# Replacements in an antibody Fv against a molybdopterin synthase sulfur carrier subunit

The target was the molybdopterin synthase sulfur carrier subunit from Actinomycetota.

Target sequence: MATLRLFASAREAAGCGSDTFPEKSVGALLDAAIGRYGTPFAEVLPTCRVWLNGEEADRETALQDSDEVAVLPPVSGGL

Starting Fv, numbered sequentially along each chain: VH: QVQLVESGPGRVKPSQTLSLTCTVSGDSISNEKARWNWIRQPAGKELEWIGRILSNGRANYNPSLKSRVTISVDRSKNEFSLTLNSVTAADTAVYFCGRISYVDHSAYWGQGTLVTVSS VL: AIQMTQSPSTLSASVGDRVTITCRASQDVYGMLAWYQQKPGKAPKLLIYDADELESGVPTRFSGSGSGTEFTLTISSLQPDDFASYYCQQLFQGGTFGRGTKVEIK

A model of the two together, with the target as the first chain:
Amino acid sequence: MATLRLFASAREAAGCGSDTFPEKSVGALLDAAIGRYGTPFAEVLPTCRVWLNGEEADRETALQDSDEVAVLPPVSGGL
Amino acid sequence: QVQLVESGPGRVKPSQTLSLTCTVSGDSISNEKARWNWIRQPAGKELEWIGRILSNGRANYNPSLKSRVTISVDRSKNEFSLTLNSVTAADTAVYFCGRISYVDHSAYWGQGTLVTVSS
Amino acid sequence: AIQMTQSPSTLSASVGDRVTITCRASQDVYGMLAWYQQKPGKAPKLLIYDADELESGVPTRFSGSGSGTEFTLTISSLQPDDFASYYCQQLFQGGTFGRGTKVEIK
Repeated sequence: MATLRLFASAREAAGCGSDTFPEKSVGALLDAAIGRYGTPFAEVLPTCRVWLNGEEADRETALQDSDEVAVLPPVSGGL
Repeated sequence: QVQLVESGPGRVKPSQTLSLTCTVSGDSISNEKARWNWIRQPAGKELEWIGRILSNGRANYNPSLKSRVTISVDRSKNEFSLTLNSVTAADTAVYFCGRISYVDHSAYWGQGTLVTVSS
Repeated sequence: AIQMTQSPSTLSASVGDRVTITCRASQDVYGMLAWYQQKPGKAPKLLIYDADELESGVPTRFSGSGSGTEFTLTISSLQPDDFASYYCQQLFQGGTFGRGTKVEIK
């Protein structure tokens, strides 16, 4: 299982800060997360950077067990 | 309960290789939720993160040490290890191994082992 | 590398005081920040993960706050067991620690 970590507005939209997924690619994991968390998460996700084990990743990137995917919303200036 | 015990030589000569082993009990080194860490602390100084390894063998290292450090797992012994090449007196410290899991919201640390680099 | 500027370096306080310790990261760490307590000769003990989540078994007088680059550890009413050194660690890229804050008895 890979770990998904969620921060800021992505964490709020999902209702959790971490979760696990059996999917074997970043894209498949994010699609499964949309299904699990619903529309609020689906709306936040396109604004986010996606990170795999400390490096930027795209949807085609393969996942191994224990990999860590992070969903990183843009920095909010505090308004 | 998860326990971690550091082992290795207490003294290493300058320019030699420091090798430490962390023996894990109460959990599997293959635990997908675990992040296996090494940190160190010179006497009277701040904590320094050395690096971490995942059960899949993927590691991340402190950039200041990356050229000299390797962390690896031995699944058959339920251990992970630290290798630090070309040591100097600046590498004298207490070394701790640890298990961090963000999914379980837990951290377990060993009691530490002193390594002195001297002639 | 991400630098962590922790302040103050030393803090003198009395039992019952409210204690505040800050860490500033040189870049956004997305709340990937932990706080540790360490007593002399002992391993660090995790207090706070993900900037504001209390670790299991840690007293509720400890709290964390902050996001982006600015983070705060608060002890609402200092107890005798709380005289120790405190460290922040960013976990976004690598795992840089702050230089620590020693909380001493006044």

Every structure and binding outcome described here was predicted by computation rather than measured.

## Round 1: VL aspartate 52 to arginine

Under the replacement of VL aspartate 52 with arginine, predicted affinity went down, and the starting design remained the parent, the best design so far. The aspartate, in CDR-L2, had no steady contact but lay near target Arg11. The variant could not be placed reliably on the target, perhaps because the two arginines repelled each other.

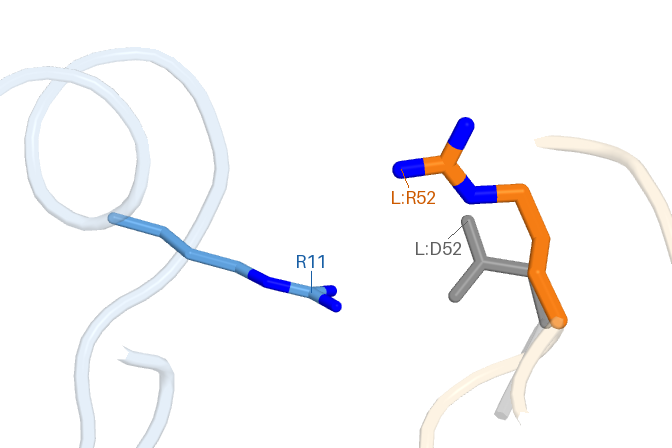
VL Asp52 to arginine near target Arg11, laid onto the parent's pose, with the old side chain gray, the new one orange and target residues blue. Each close-up shows one of several predicted models, with close polar atoms joined by dashes; the text goes by what most predictions agree on, which may be fewer bonds.

## Round 2: VL tyrosine 30 to valine and glutamate 53 to leucine

With VL tyrosine 30 changed to valine and VL glutamate 53 to leucine, expected binding was stronger than the parent's, and both were kept. In CDR-L1, valine rested against target Leu72 as tyrosine had. In CDR-L2, leucine reached target Arg11, where glutamate had made no lasting contact. VL Asp50 also settled against target Phe7, although VL Phe92 left target Leu72. Improved nonpolar packing was a plausible cause, but neither replacement was tested alone.

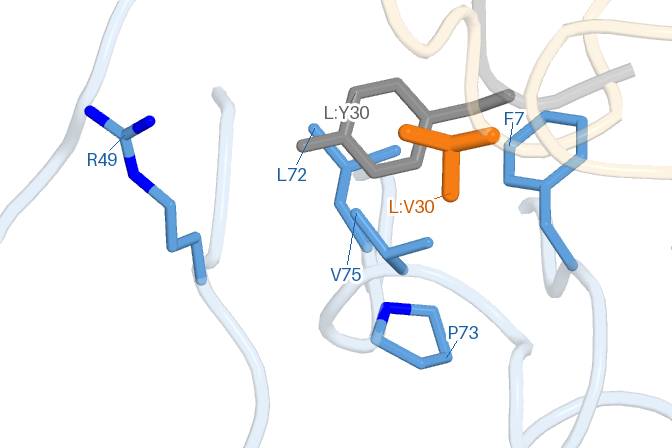
VL Tyr30 to valine, with target Phe7, Arg49, Leu72, Pro73 and Val75.

## Round 3: VH arginine 52 to leucine and VL aspartate 50 to proline

Modeling suggested that VH arginine 52 to leucine, together with VL aspartate 50 to proline, greatly loosened binding, and the pair was discarded. VH Arg52 had formed a salt bridge with target Glu68. VL Asp50 had formed one with target Arg5, while touching Phe7 and hydrogen bonding through its backbone to Arg11. Neither new residue could pair charges, which may explain why no dependable pose emerged.

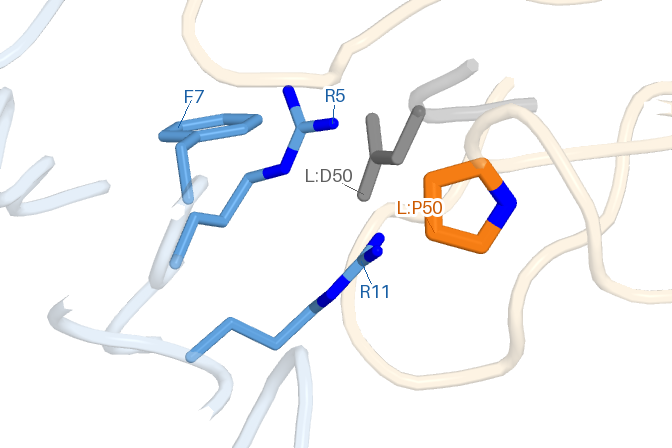
VL Asp50 to proline, laid onto the parent's pose, with target Arg5, Phe7 and Arg11.

## Round 4: VL aspartate 28 to histidine and glycine 31 to glutamate

The affinity of the variant with VL aspartate 28 to histidine and VL glycine 31 to glutamate was estimated to be lower, so the parent stayed. Histidine preserved the contact with target Val75. Where glycine had grazed target Phe7, glutamate lay against Phe7 and Ala8 and hydrogen bonded to the Ala8 backbone. However, VL Val30 shifted from target Leu72 to Phe7, and VL Leu53 lost target Arg11. The new contacts apparently did not repay those displaced.

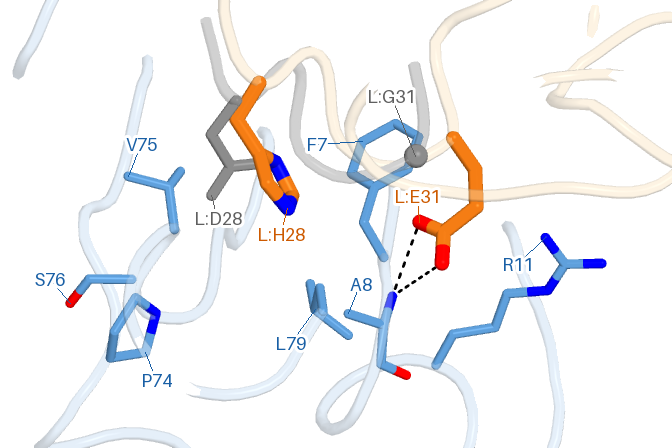
VL Asp28 to histidine and Gly31 to glutamate, with target Phe7, Ala8, Arg11, Pro74, Val75, Ser76 and Leu79.

## Round 5: VL leucine 91 to glutamate

The binder bearing VL leucine 91 to glutamate was predicted to engage the target far more tightly and became the parent. Leucine had made no steady contact from this CDR-L3 position, and glutamate only brushed target Arg5. So light a touch hardly explained the gain, although attraction between opposite charges, which acts beyond contact distance, may have contributed.

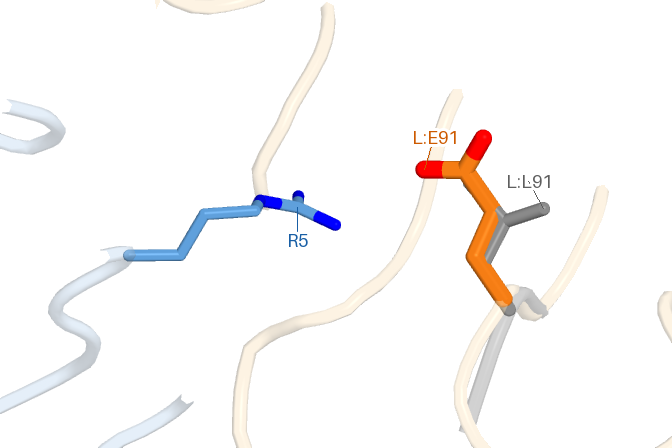
VL Leu91 to glutamate, with target Arg5.

## Round 6: VL tyrosine 49 to phenylalanine

VL tyrosine 49 to phenylalanine likely made the Fv a tighter binder, according to the prediction, and was carried forward. Neither residue at this framework position held a contact with the target, so the contacts offered no explanation. Removing the hydroxyl may have influenced the adjoining CDR-L2.

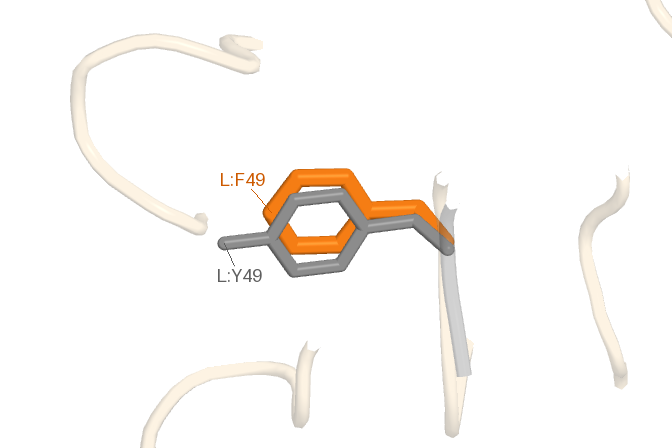
VL Tyr49 to phenylalanine, with no target residue close enough to be drawn.

## Round 7: VH leucine 54 to lysine and tyrosine 102 to lysine

Under VH leucine 54 to lysine and VH tyrosine 102 to lysine, computed affinity fell sharply, and neither was kept. Leu54 of CDR-H2 had leaned on target Ser66. Tyr102 of CDR-H3 had lain against target Arg5, with a backbone hydrogen bond to Ser18. The variant had no trustworthy pose. A positive charge beside Arg5 was a possible liability, though either lysine could have been responsible.

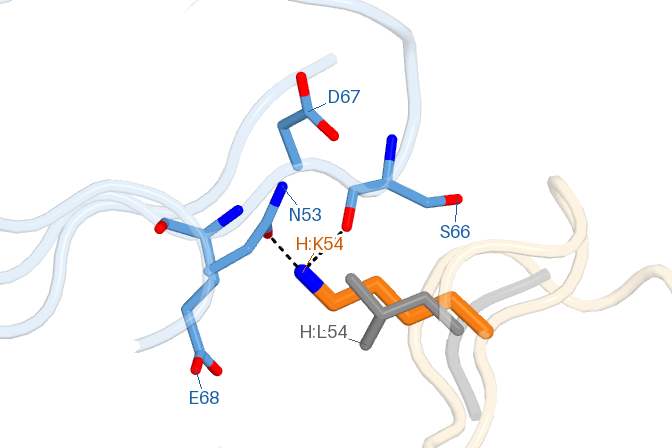
VH Leu54 to lysine, with target Asn53, Ser66, Asp67 and Glu68.

## Round 8: VH serine 101 to asparagine

For VH serine 101 to asparagine, expected binding was on par with the parent's, and serine was retained. Neither small polar residue engaged the target steadily from this CDR-H3 position. VH Leu54 slipped off target Ser66 without evident cost.

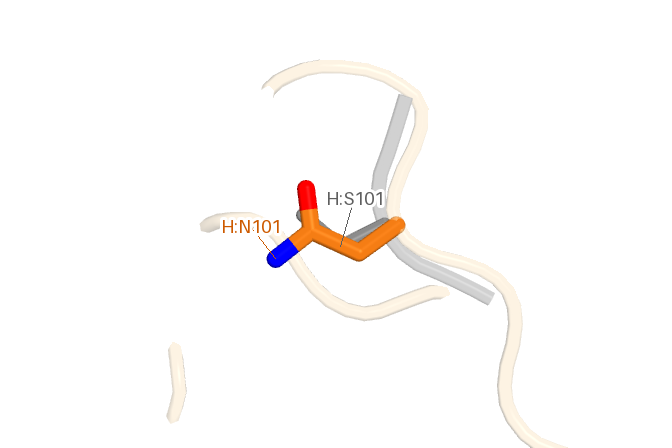
VH Ser101 to asparagine, with no target residue close enough to be drawn.

## Round 9: VL glutamate 91 to methionine

The modeled complex suggested that VL glutamate 91 to methionine loosened binding, so glutamate stayed. The light touch on target Arg5 vanished, VH Leu54 left target Ser66, and VL Gln93 left target Trp51. Both leucine and methionine had now fared worse than glutamate, supporting the inference that negative charge mattered here.

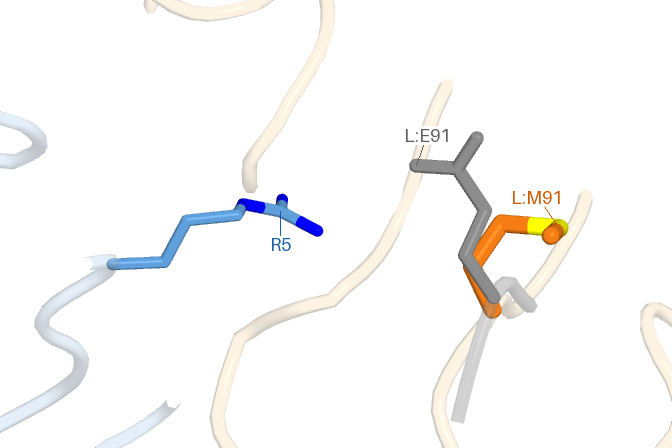
VL Glu91 to methionine, with target Arg5.

## Round 10: VH valine 103 to aspartate and VL phenylalanine 92 to tryptophan

With VH valine 103 to aspartate and VL phenylalanine 92 to tryptophan, affinity was estimated to be much lower, and the pair was dropped. Valine had skimmed target Thr3, Ser18 and Thr20, whereas aspartate held no contact. Tryptophan kept phenylalanine's contact with target Trp51 and added Arg49 and Leu72. Meanwhile, VL Asp50 lost its backbone hydrogen bond to target Arg11, and VL Gln93 lost Trp51. Either an unpaired charge or an oversized ring could have been at fault.

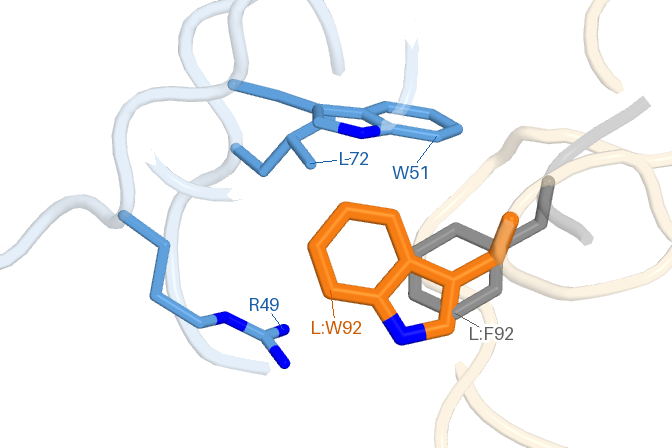
VL Phe92 to tryptophan, with target Arg49, Trp51 and Leu72.

## Round 11: VH serine 55 to tyrosine

The binder bearing VH serine 55 to tyrosine was predicted to hold the target less tightly and was set aside. Serine had hydrogen bonded to target Ser66, which tyrosine scarcely reached. Neighboring VH Asn56 switched from packing against Ser66 to hydrogen bonding with it. The ring was perhaps too bulky for this close meeting of loops.

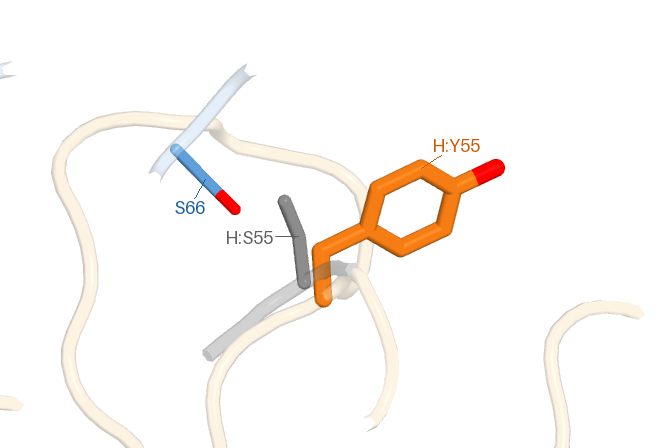
VH Ser55 to tyrosine, with target Ser66.

## Round 12: VH glutamate 32 to serine

VH glutamate 32 to serine left the modeled binding neither tighter nor looser, and the parent stood. In CDR-H1, glutamate had hydrogen bonded to the backbone of target Met1 and pressed against Ser66 and the like-charged Asp65. Serine kept only the Ser66 contact. Relief from repulsion may have balanced the lost interactions.

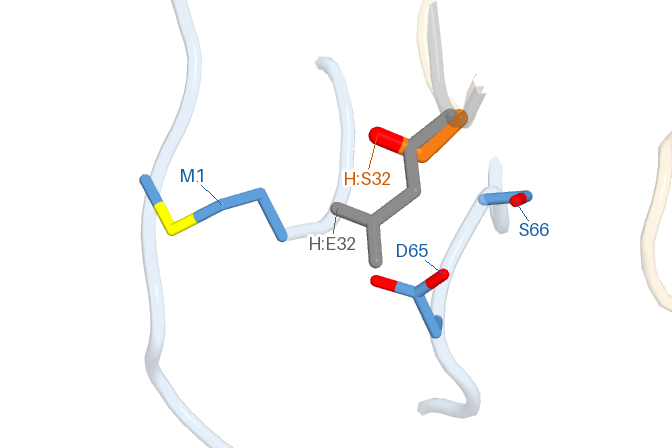
VH Glu32 to serine, with target Met1, Asp65 and Ser66.

## Round 13: VH asparagine 56 to arginine and valine 103 to isoleucine

Under VH asparagine 56 to arginine and VH valine 103 to isoleucine, predicted affinity dropped steeply, and both were rejected. Asparagine had hydrogen bonded to target Asp67 and the Asp65 backbone while touching Ser66. Arginine exchanged all this for packing and a salt bridge with Asp65. Isoleucine made fuller contact than valine, covering target Thr3, Ser18, Asp19 and Thr20, but VL Asp28 lost target Val75. The asparagine's lost bonds were a plausible cause, though not an isolated one.

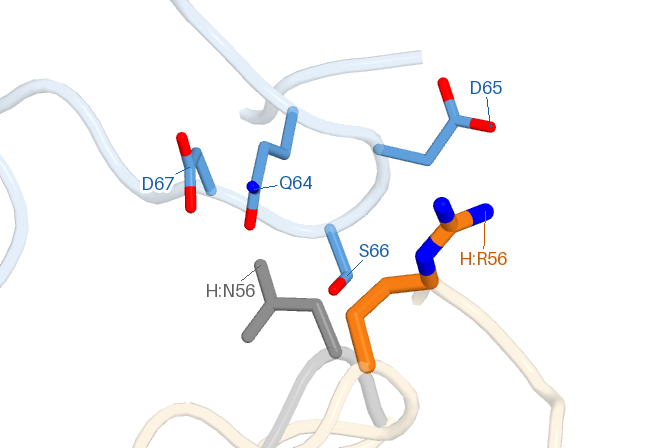
VH Asn56 to arginine, with target Gln64, Asp65, Ser66 and Asp67.

## Round 14: VH glutamate 32 to glutamine and serine 55 to asparagine

For the variant with VH glutamate 32 to glutamine and VH serine 55 to asparagine, expected binding matched the parent's, and neither was adopted. Glutamine preserved glutamate's contacts and replaced the repulsion from target Asp65 with a hydrogen bond. Asparagine gave up serine's hydrogen bond to target Ser66 and only grazed it. A gain and a loss may have canceled, or both may have mattered little.

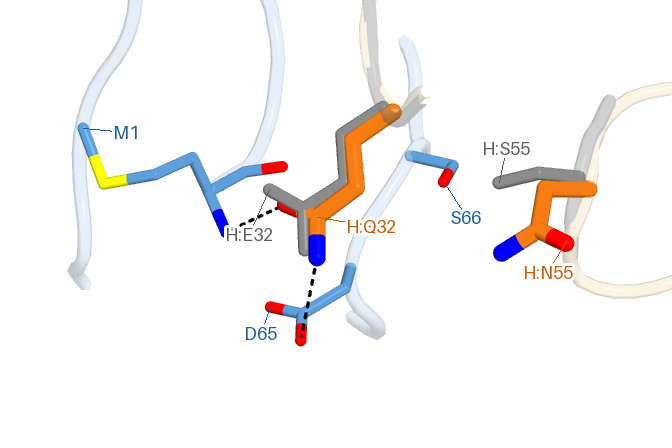
VH Glu32 to glutamine and Ser55 to asparagine, with target Met1, Asp65 and Ser66.

## Round 15: VL glutamine 93 to glycine

The model suggested that VL glutamine 93 to glycine did not appreciably change binding, and glutamine remained. Removing this CDR-L3 side chain abolished its contact with target Trp51, which therefore seemed to contribute little.

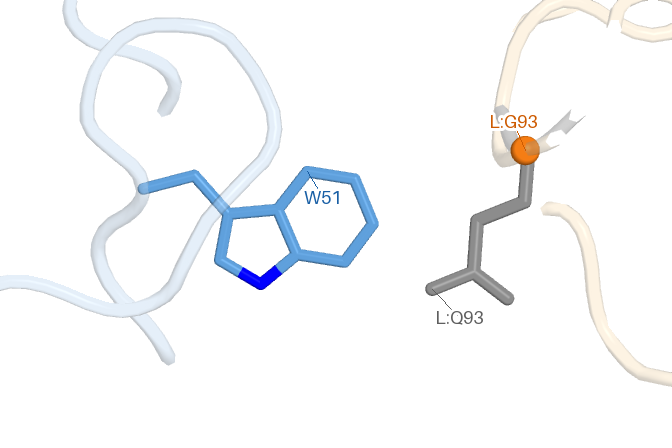
VL Gln93 to glycine, with target Trp51.

## Round 16: VH tyrosine 102 to phenylalanine

The affinity of the VH tyrosine 102 to phenylalanine variant was estimated to be lower, so tyrosine was kept. Phenylalanine preserved both the packing against target Arg5 and the backbone hydrogen bond to Ser18. VL Glu91 even gained a salt bridge with Arg5, while VL Asp28 lost target Val75. The contacts did not clearly explain the decline, but the hydroxyl may have suited the polar surroundings.

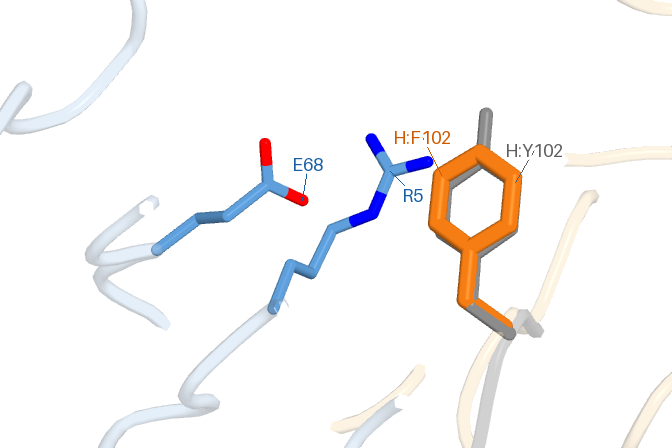
VH Tyr102 to phenylalanine, with target Arg5 and Glu68.

## Round 17: VH asparagine 60 to glutamine and VL glutamate 55 to leucine

The binder bearing VH asparagine 60 to glutamine and VL glutamate 55 to leucine was predicted to engage the target more tightly and became the parent. In CDR-H2, asparagine had hydrogen bonded to the backbone of target Asn53, and the longer glutamine packed against that residue instead. VH Arg58 gained contact with target Gln64 and Asp67, although VH Arg52 drew near the like-charged target Arg5. VL position 55 had no steady contact before or after. CDR-H2 may have seated better, but the credit could not be divided.

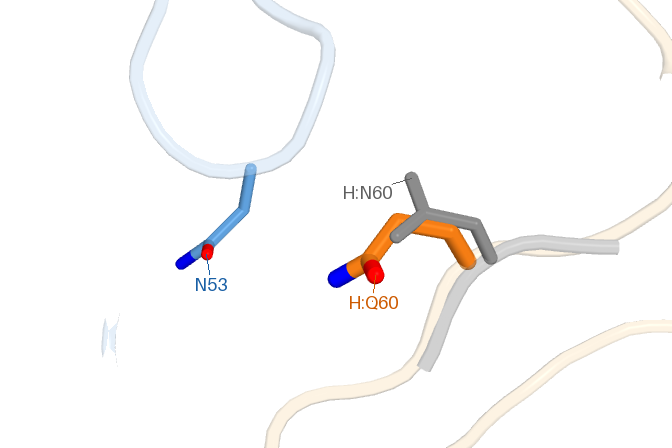
VH Asn60 to glutamine, with target Asn53.

## Round 18: VH glutamate 32 to serine and glutamine 60 to asparagine

VH glutamate 32 to serine with VH glutamine 60 to asparagine likely made a looser binder, by the computed comparison, and the parent was retained. Serine again touched only target Ser66, and asparagine recovered its hydrogen bond to the target Asn53 backbone. VH Arg35 lost its bond to the target Ser66 backbone, and VH Arg58 left target Gln64. Because serine alone had been neutral in round 12, suspicion fell on the loss of glutamine, although the parents differed.

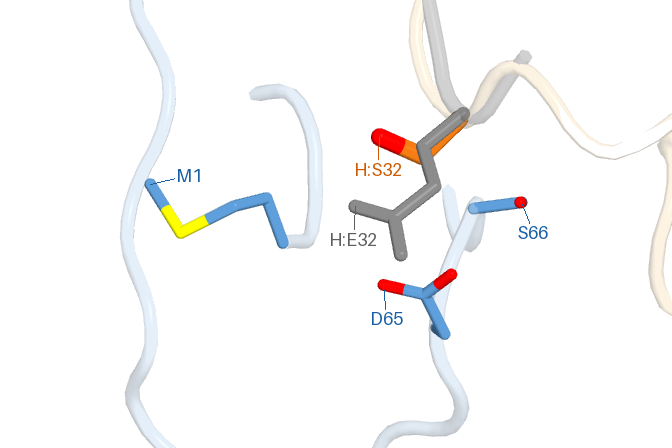
VH Glu32 to serine, with target Met1, Asp65 and Ser66.

## The final design

The best design came from round 17 and was predicted to bind far better than the start, with a confidently modeled interface. It carried VH Gln60 and VL Val30, Phe49, Leu53, Leu55 and Glu91.

Final Fv: VH: QVQLVESGPGRVKPSQTLSLTCTVSGDSISNEKARWNWIRQPAGKELEWIGRILSNGRAQYNPSLKSRVTISVDRSKNEFSLTLNSVTAADTAVYFCGRISYVDHSAYWGQGTLVTVSS VL: AIQMTQSPSTLSASVGDRVTITCRASQDVVGMLAWYQQKPGKAPKLLIFDADLLLSGVPTRFSGSGSGTEFTLTISSLQPDDFASYYCQQEFQGGTFGRGTKVEIK

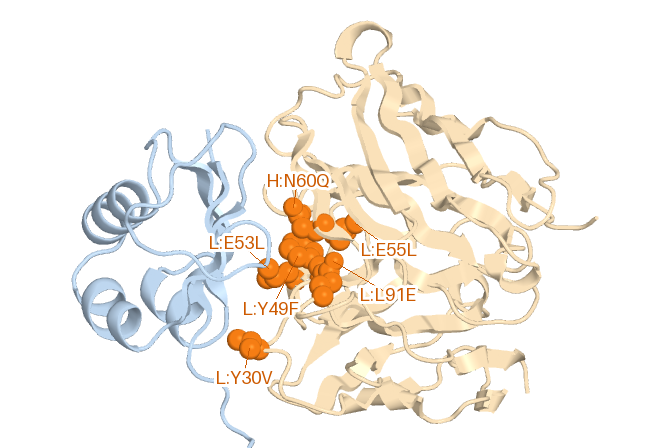
The whole final complex, with the target pale blue, the binder pale orange and side chains that differ from the start as orange spheres.

## What the target wanted from a binder

The predictions favored complementary charges. Target Arg5 and Arg11 formed salt bridges with VL Asp50 and Asp52, respectively, and glutamate was preferred at VL 91 even without a firm contact. Target Glu68 paired with VH Arg35 and Arg52, and target Asp67 with VH Arg58.

Along the target loop from Gln64 to Asp67, the favored designs kept compact hydrogen-bonding residues at VH 55 and 56. They also had tyrosine at VH 102 against target Arg5, and glutamine at VH 60 against target Asn53. Nonpolar side chains supplied further packing: VL Val30 on target Leu72, VL Met32 on Phe7, VL Leu53 on Arg11 and VL Phe92 on Trp51. Phenylalanine was favored at VL 49, while VH 32, VH 101 and VL 93 tolerated the replacements tried singly.

The predictions argued against positive charge near the target's arginines, removal of the salt bridges, and a bulky ring at VH 55, although some of this evidence came from paired replacements. Larger side chains that added contacts while others were lost did not improve predicted binding in rounds 4, 10 and 13.